User: The target is a PilZ domain-containing protein from an unclassified Candidatus Omnitrophota bacterium, and the binder is a 64-residue minibinder.

Target: MGWSGFDQRSFPRVQAKCDIRILQSAGGIIRTKTENLGAGGVRVILEQELEKLSRVHLRVTLPGSSTSFHCDGRIVWTVRSTEPRLHQVAYDTGIEFLNLRPEDKDAILTFTENQTH

Starting binder: MKKKKKRELSFAVGGNTYTSPVTGKTALEILQMVRKLAKKDGTFQAAMDQMQDAFEEIIEEDEQ

Predicted structure:
């Protein structure tokens, strides 16, 4: 039942709680924290479902940094989780970075390497 | 009380949206199918890494 045979990740990632702002094309802004972060994208848990393949603008602030980076993102997947007893719905959401600058990619990679326990 | 969390994947590739329930028993097969579809489209490898993290959590939760 383990994952060991199917780990095909392309980039290291870390369960980092980074501040993120998601600006939707309709003008809505979502302010939350990432569940994890890698050079290819972010995972966030939201209270609303974002349309797949829609584009958003992302601003991410790495912890311990006074600066943020921004790039476009594309919604790739969601996992809708329903807890019927608690009437709670959550949307675990995967957002792919589009055209991430090499400087920002390097910053993410450095950050993820420094989060090793 | 005894009702368990229900999870449903929604994933888009090639202009089509796919939806499937996800449990600890089906997570691996679903991930394999999604990677196959994403590879045919040629674009979504990085987002798949994040999905794998979410599916590992589903498996761990269902095994408890």
């Amino acid at each position: 039942m383990g994952w060991s045979g199917f780990d095909q990740r392309s980039f290291p990632r870390v369960q980092a709680k980074c501040d993120i702002r998601i600006l939707q094309s309709a003008g809505g802004i979502i302010r939350t924290k990432t569940e994890n972060l890698g050079a290819g994208g972010v995972r966030v848990i939201l209270e609303q479902e974002l349309e797949k393949l829609s584009r958003v603008h992302l601003r991410v602030t790495l912890p311990g940094s006074s600066t943020s980076f921004h790039c476009d993102g594309r919604i790739v997947w969601t996992v809708r989780s329903t807890e019927p007893r608690l009437h709670q719905v959550a949307y675990d959401t995967g957002i792919e970075f589009l055209n991430l600058r090499p400087e920002d990619k390097d910053a993410i990679l450095t950050f993820t390497e420094n989060q090793t326990h | 009380m005894k009702k368990k969390k229900k999870r449903e994947l929604s994933f888009a590739v090639g202009g089509n949206t796919y939806t499937s329930p996800v449990t600890g028993k089906t997570a691996l097969e679903i991930l394999q199918m999604v990677r196959k579809l994403a590879k045919k489209d040629g674009t979504f490898q990085a987002a798949m890494d994040q999905m794998q993290d979410a599916f590992e959590e589903i498996i761990e939760e269902d095994e408890q």

How does it sit?

Reply: The structures and binding effects here, however plausible, are only predictions. The binder's first strand pairs through its backbone with target Val76 to Thr82. Its second helix lies against target Trp77 and offers acidic side chains to target Arg9, Arg13 and Arg43, while its first helix meets target Trp3 and Phe6. This design is our template until a mutant outperforms it.

User: Suppose we mutate Leu9 to Gly, Phe11 to Leu and Leu28 to Glu. Leu9 and Phe11, on the strand, graze target Trp77, and Leu28, in the first helix, rests on target Trp3 and Phe6. What happens?

Reply: Predicted binding weakens sharply, and no reliable complex emerges. Glycine may loosen the pairing strand, though the mutations cannot be separated.

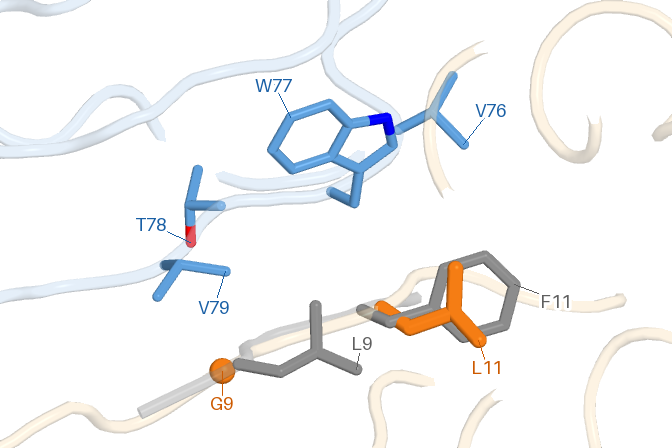
Leu9 to Gly and Phe11 to Leu by target Val76 to Val79, with old side chains gray, new ones orange and target residues blue. Here and below, any dashes link polar atoms that lie close in one sampled model; a bond that most other predictions lack is treated as absent in the text.

User: Is Glu8 to Tyr with Met48 to Tyr predicted to bind worse than the template? Glu8 pairs with the backbone of target Arg80, and Met48, in the second helix, brushes target Val76 and Trp77.

Reply: Yes, it is predicted to be worse. Tyr8 keeps the backbone bond, but Tyr48 finds no lasting partner. Removing an acid near target Arg80 may contribute.

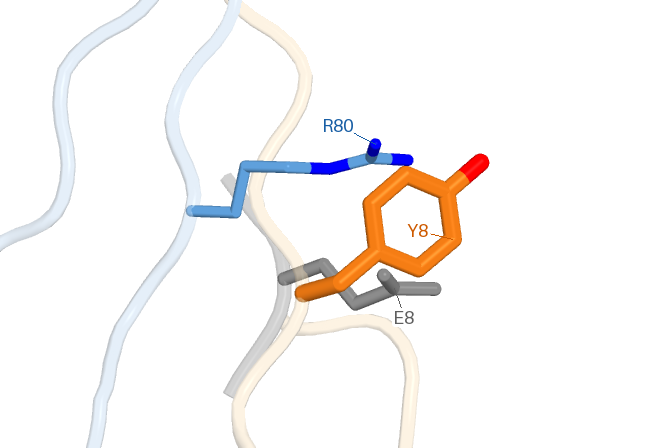
Glu8 to Tyr beside target Arg80.

User: Rate Lys5 to Arg, Arg7 to Tyr and Gln45 to Met: helps, hurts or neutral? Lys5 forms a salt bridge with target Glu83, Arg7 lies on target Val79 and Ser81, and loop residue Gln45 skims target Ser10.

Reply: The set is predicted to help and becomes the template. Arg5 keeps the bridge, Tyr7 covers the same residues, and Met45 stays peripheral. A ring may suit the surface of target Val79 better than a flexible, charged chain.

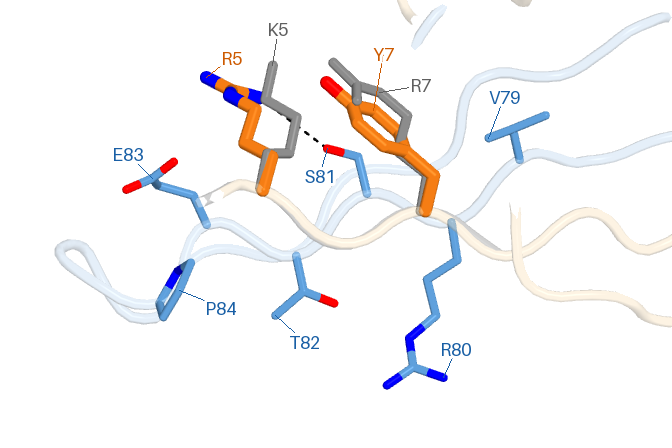
Lys5 to Arg and Arg7 to Tyr along target Val79 to Pro84.

User: What would Lys39 to Asp, Phe44 to Arg and Gln52 to Leu do? Lys39 has no stable partner, loop residue Phe44 touches target Val76, and Gln52, in the second helix, touches target Arg9.

Reply: Probably little, by prediction, so the template stays. Asp39 and Arg44 hold nothing steadily, while Leu52 reaches target Phe6, perhaps offsetting the lost packing.

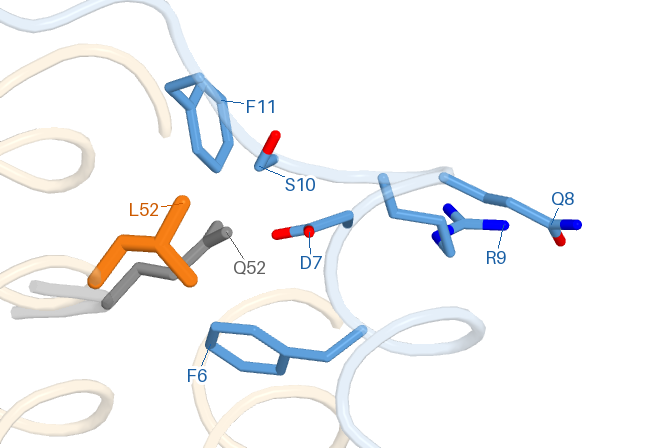
Gln52 to Leu near target Phe6 and Arg9.

User: Would Arg5 to Glu, Ala46 to Val and Asp53 to Leu be expected to bind worse? Arg5 bridges to target Glu83. In the second helix, Ala46 touches target Gly40, and Asp53 bonds with target Arg9, Arg13 and Asn36.

Reply: Yes, far worse in the model. Val46 adds contact with target Phe11, but Glu5 loses its salt bridge and Leu53 merely leans on target Arg13. Giving up these charge pairs is a plausible cause.

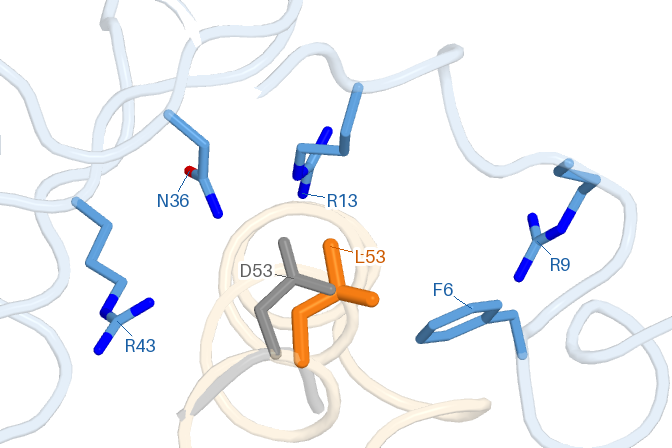
Asp53 to Leu among target Arg9, Arg13 and Asn36.

User: How do Gln50 to Glu, Gln52 to Asn and Asp53 to Arg rate? Gln50 sits against target Asn36, Val42 and Arg43 and hydrogen-bonds to target Gly41. The other two face the target's arginines.

Reply: They are predicted to be neutral and are not adopted. Glu50 bonds to the backbone of target Gly38, Asn52 meets target Phe6, and Arg53 touches target Asn36. Asp53's salt bridges therefore seem dispensable in this combination, possibly because Glu50 supplies an acid nearby.

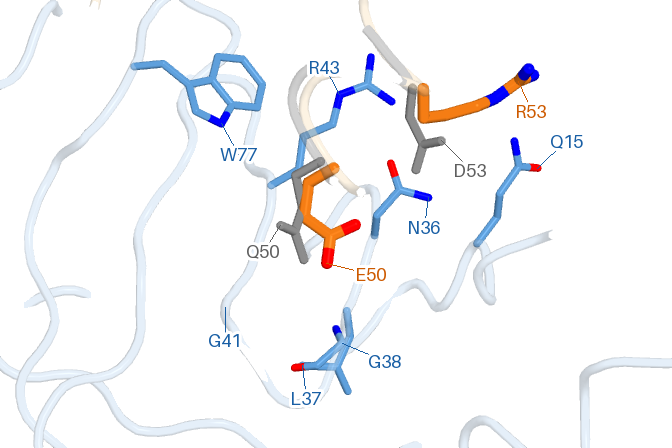
Gln50 to Glu and Asp53 to Arg around target Asn36, Gly38 and Arg43.

User: Suppose those glutamines, by target Val42 and Arg9, change differently: Gln50 to Tyr and Gln52 to Val.

Reply: Binding is expected to fall steeply, with no trustworthy placement. Tyrosine may be too large for the space at position 50, and valine is a poor helix former.

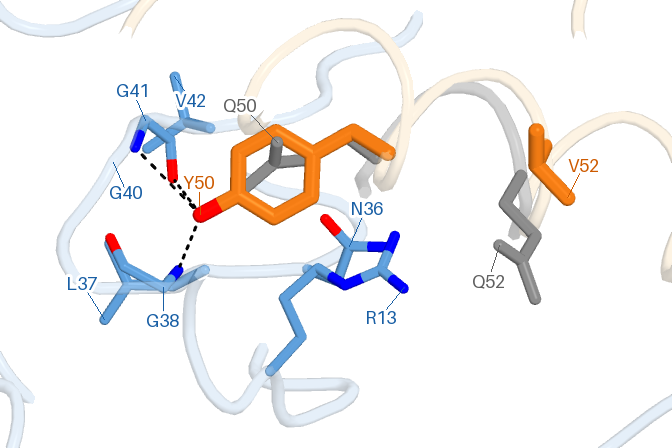
Gln50 to Tyr and Gln52 to Val near target Arg13, Asn36 and Val42.

User: Is the mutant with Leu28 to Phe, Gln52 to Trp and Phe55 to Asn predicted to be weaker than the template? Leu28 contacts target Trp3 and Phe6, Gln52 contacts target Arg9, and Phe55, in the second helix, just reaches target Val79.

Reply: Yes, its computed binding is weaker. Phe28 and Trp52 both settle on target Phe6, and Asn55 grazes target Trp3. Losing the large nonpolar side chain at 55 might disturb the binder's own packing.

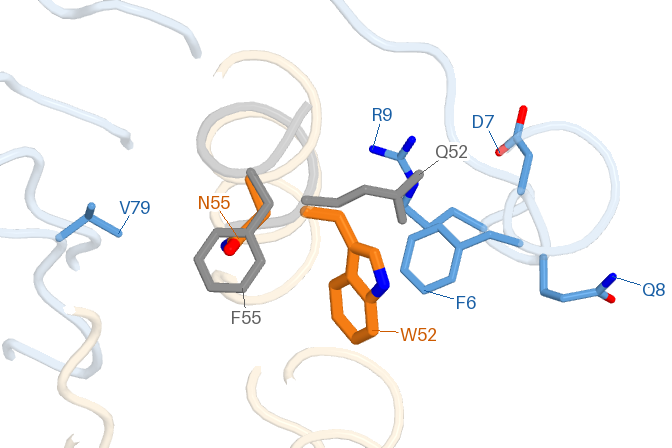
Gln52 to Trp and Phe55 to Asn with target Phe6, Arg9 and Val79.

User: Rate Asp53 to Gly with Glu56 to Leu. Both helix acids form salt bridges with target Arg9 and Arg13.

Reply: The pair hurts badly in the prediction, leaving no dependable binding mode. It removes acids facing a basic patch without supplying another, and glycine probably destabilizes the helix.

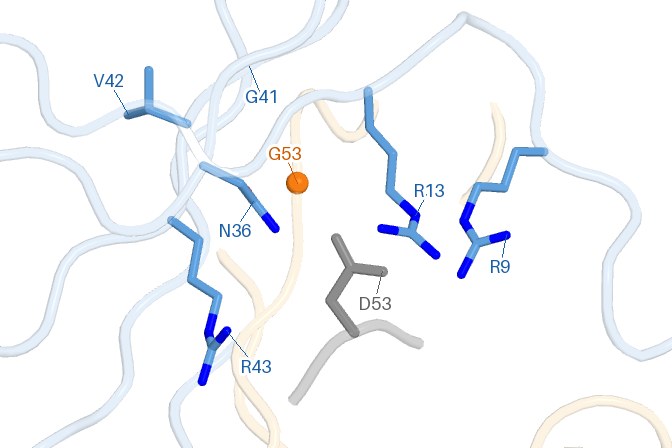
Asp53 to Gly, overlaid on the template's pose, near target Arg9, Arg13 and Asn36.

User: What happens with Leu9 to Gln, Arg35 to Pro and Phe44 to Arg? Leu9 lightly touches the target strand, Arg35, in the first helix, brushes target Phe6 and Gln8, and Phe44 contacts target Val76.

Reply: Modelled binding becomes much weaker, and the placement is uncertain. Arg44 is tolerated in an earlier mutant, so suspicion falls on a helix-breaking proline or the loss of nonpolar Leu9.

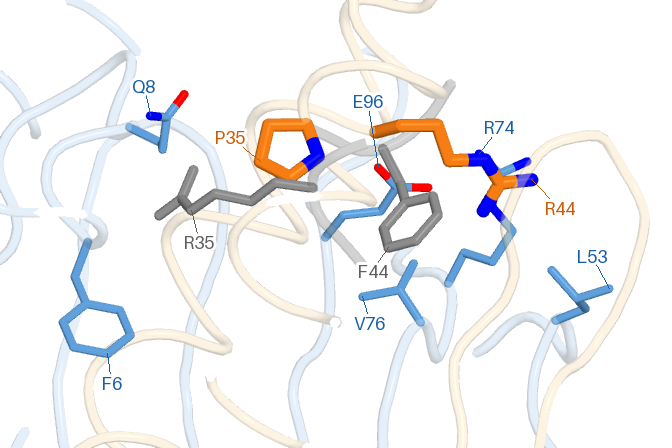
Arg35 to Pro and Phe44 to Arg with target Phe6, Gln8 and Val76.

User: Should we expect worse from Tyr7 to Lys, Ala12 to Leu and Leu31 to Arg? Tyr7 covers target Val79, strand residue Ala12 nestles against target Lys52 and Leu53, and Leu31, in the first helix, meets target Phe6.

Reply: Yes, much worse by prediction, without a credible complex. Leu12 may crowd the end of the strand pairing, while the other mutations put charges on nonpolar contacts.

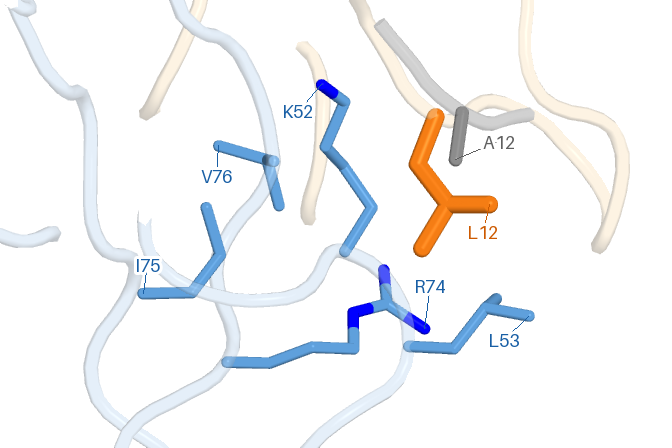
Ala12 to Leu beside target Lys52, Leu53 and Val76.

User: How would you rate Met51 to Ala with Ala54 to Lys? Both lie on target Trp77 from the second helix, and Ala54 also touches target Arg43.

Reply: They are predicted to hurt. Ala51 still reaches target Trp77, with less surface to offer. Lys54 gains a salt bridge to target Asp92 but comes close to target Arg43, where repulsion may outweigh the gain.

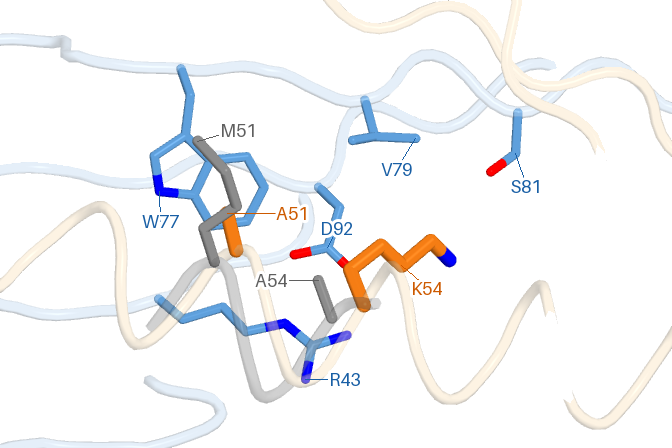
Met51 to Ala and Ala54 to Lys around target Arg43, Trp77 and Asp92.

User: Suppose we mutate Phe44 to Tyr, Gln50 to Leu and Gln52 to Glu. The present residues touch target Val76, the patch around target Val42, and target Arg9, respectively.

Reply: Predicted binding improves, making this the template. Tyr44 only skims target Glu96. Leu50 fits against target Arg13, Asn36, Gly41, Val42 and Arg43, and Glu52 forms a salt bridge with target Arg13. Nonpolar filling and charge pairing probably both contribute, although neither is tested alone.

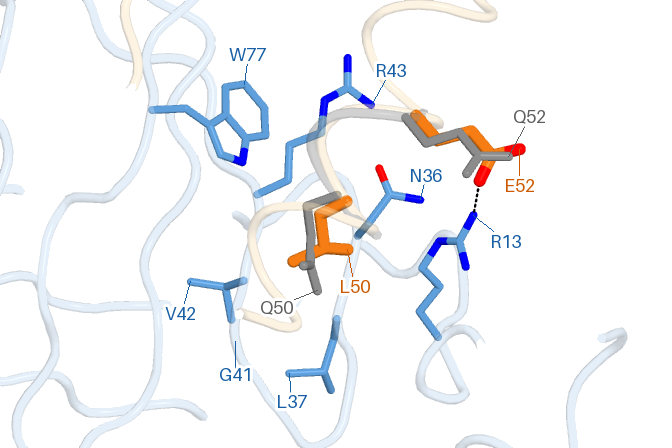
Gln50 to Leu and Gln52 to Glu by target Arg13, Asn36, Val42 and Arg43.

User: Is the mutant with Tyr7 to Val, Asp49 to Asn and Glu52 to Phe predicted to bind worse? Tyr7 lies on target Val79 and Ser81, helix residue Asp49 contacts target Ser10, Phe11 and Arg13, and Glu52 pairs with target Arg13.

Reply: Yes, worse in the model. Val7 scarcely reaches the strand, Asn49 touches target Phe6 and Arg13, and Phe52 meets target Trp3 and Phe6. That aromatic contact apparently fails to repay the lost charges and strand coverage.

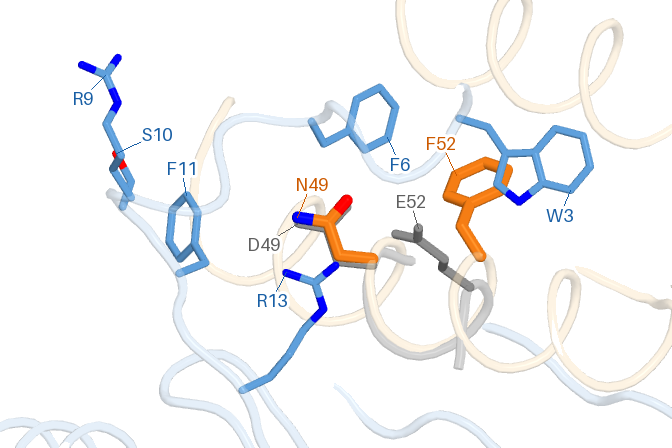
Asp49 to Asn and Glu52 to Phe near target Trp3, Phe6 and Arg13.

User: Rate Lys6 to Ile with Glu56 to Asp. Lys6 pairs with the backbone of target Thr82, and Glu56 has no steady partner in this template.

Reply: They are predicted to help, and both enter the template. Ile6 keeps the backbone bond and adds packing on target Pro84, while Asp56 remains unengaged. Isoleucine, which favors strands, is the likelier contributor.

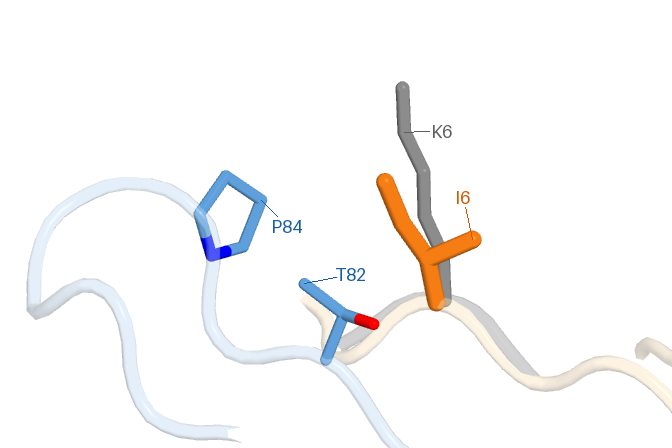
Lys6 to Ile beside target Thr82 and Pro84.

User: What would Lys3 to Asn, Lys4 to Arg and Leu28 to Lys do? The lysines, in the opening loop, brush the region of target Glu83, and Leu28 touches target Phe6.

Reply: Little change is predicted, so the template stands. Asn3 hydrogen-bonds to target Arg85, Arg4 stays marginal, and Lys28 loses contact. These edge interactions may be minor or may cancel.

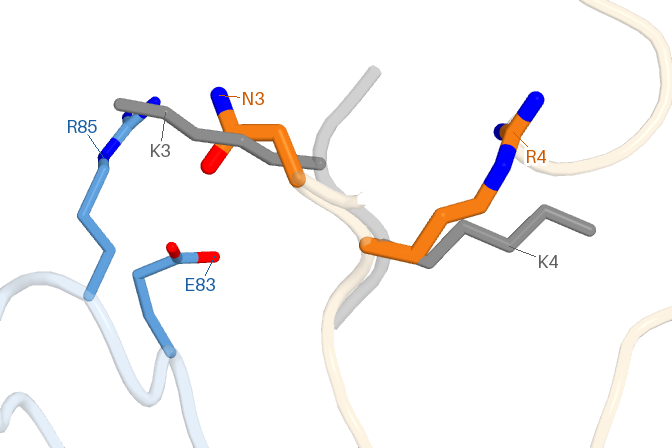
Lys3 to Asn and Lys4 to Arg near target Glu83 and Arg85.

User: Would Gln32 to Tyr, Ala46 to Tyr and Ala47 to Ile lower the predicted binding? Gln32, in the first helix, grazes target Trp3. Ala46 touches target Phe11, and Ala47 sits on target Val76 and Glu96, with a backbone bond to target Trp77.

Reply: Yes, it is weaker as modelled. Tyr32 finds no partner, Tyr46 adds target Gly40, and Ile47 spreads onto target Gly94 and Ile95. However, binder Glu52 loses its salt bridge, suggesting that the bulk shifts the helix.

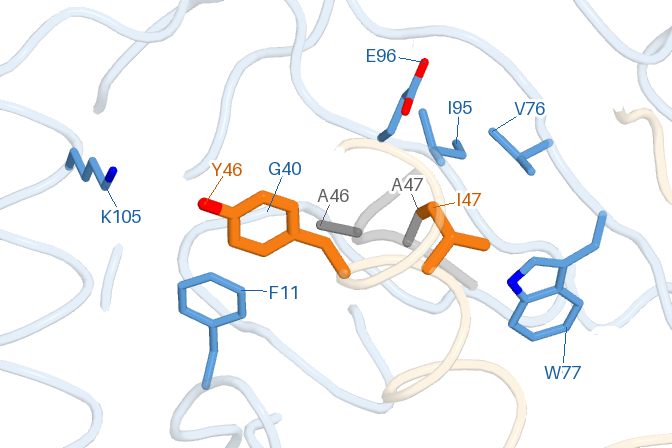
Ala46 to Tyr and Ala47 to Ile among target Phe11, Gly40, Val76 and Glu96.

User: How do Met1 to Gln, Ala47 to Asp and Ala54 to Trp rate? Met1 is free, Ala47 adjoins target Val76 and Glu96, and Ala54 rests on target Arg43 and Trp77.

Reply: They hurt greatly, by prediction. Gln1 stays free, Asp47 puts a like charge beside target Glu96, and Trp54 lies on target Val79 instead of the alanine's partners. Repulsion and crowding are both plausible.

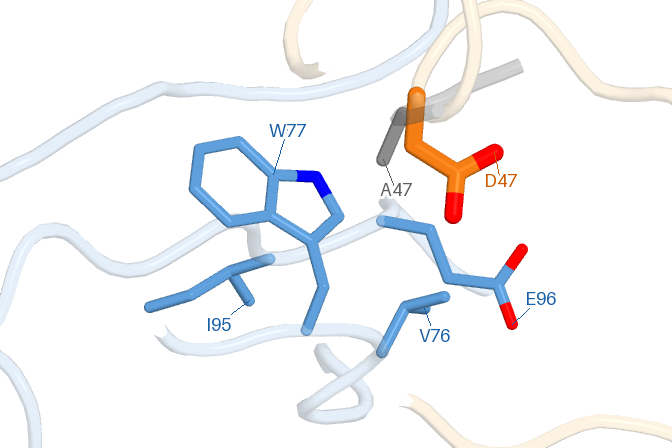
Ala47 to Asp by target Val76, Trp77 and Glu96.

User: Suppose we introduce Arg5 to Ile, Tyr7 to Phe and Leu28 to Trp. Arg5 now hydrogen-bonds to target Ser81, Tyr7 covers target Val79 and Ser81, and Leu28 meets target Phe6.

Reply: Binding is predicted to weaken. Ile5 trades the hydrogen bond for packing, Phe7 keeps the same partners, and Trp28 disengages. The lost polar bond may matter, but the contacts do not settle the cause.

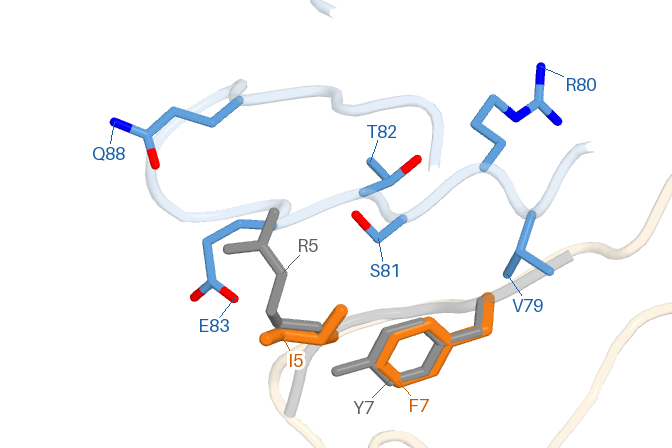
Arg5 to Ile and Tyr7 to Phe along target Val79 to Glu83.

User: Which design is best overall?

Reply: The current template, which is predicted to bind far better than the start. It carries Lys5 to Arg, Lys6 to Ile, Arg7 to Tyr, Phe44 to Tyr, Gln45 to Met, Gln50 to Leu, Gln52 to Glu and Glu56 to Asp.

Its sequence: MKKKRIYELSFAVGGNTYTSPVTGKTALEILQMVRKLAKKDGTYMAAMDLMEDAFDEIIEEDEQ

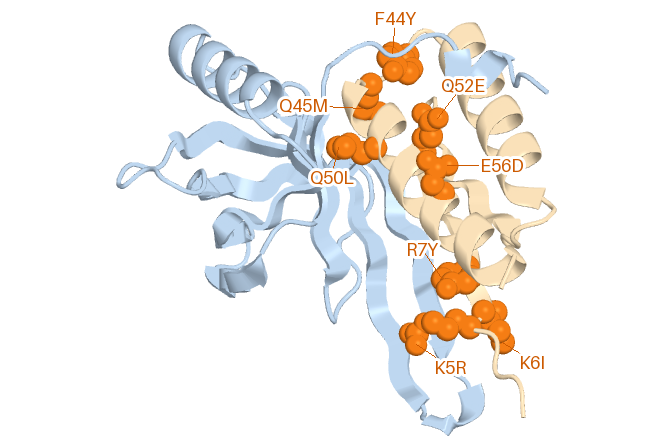
The final complex, with the target pale blue, the binder pale orange and side chains that differ from the start as orange spheres.

User: What does this target want from a binder?

Reply: The predictions favor a strand paired with the target's, beside a close-fitting helix. Because mutations come in groups, the individual preferences are inferences.

Along the strand, the predictions favor backbone pairing through binder positions 6, 8 and 10, isoleucine at 6 against target Pro84, tyrosine at 7 over target Val79, nonpolar residues at 9 and 11, and a small residue at 12.

In the second helix, they favor alanines at binder positions 46, 47 and 54, leucine at 50 against target Val42, and methionine at 51 on target Trp77. Acids at 49, 52, 53 and 57 suit the basic surface around target Arg13 and Arg43.

They disfavor bulk where those alanines sit, an acid beside target Glu96, lysine at binder position 54, glycine or proline within the strand or helices, and a net loss of negative charge facing the target's arginines.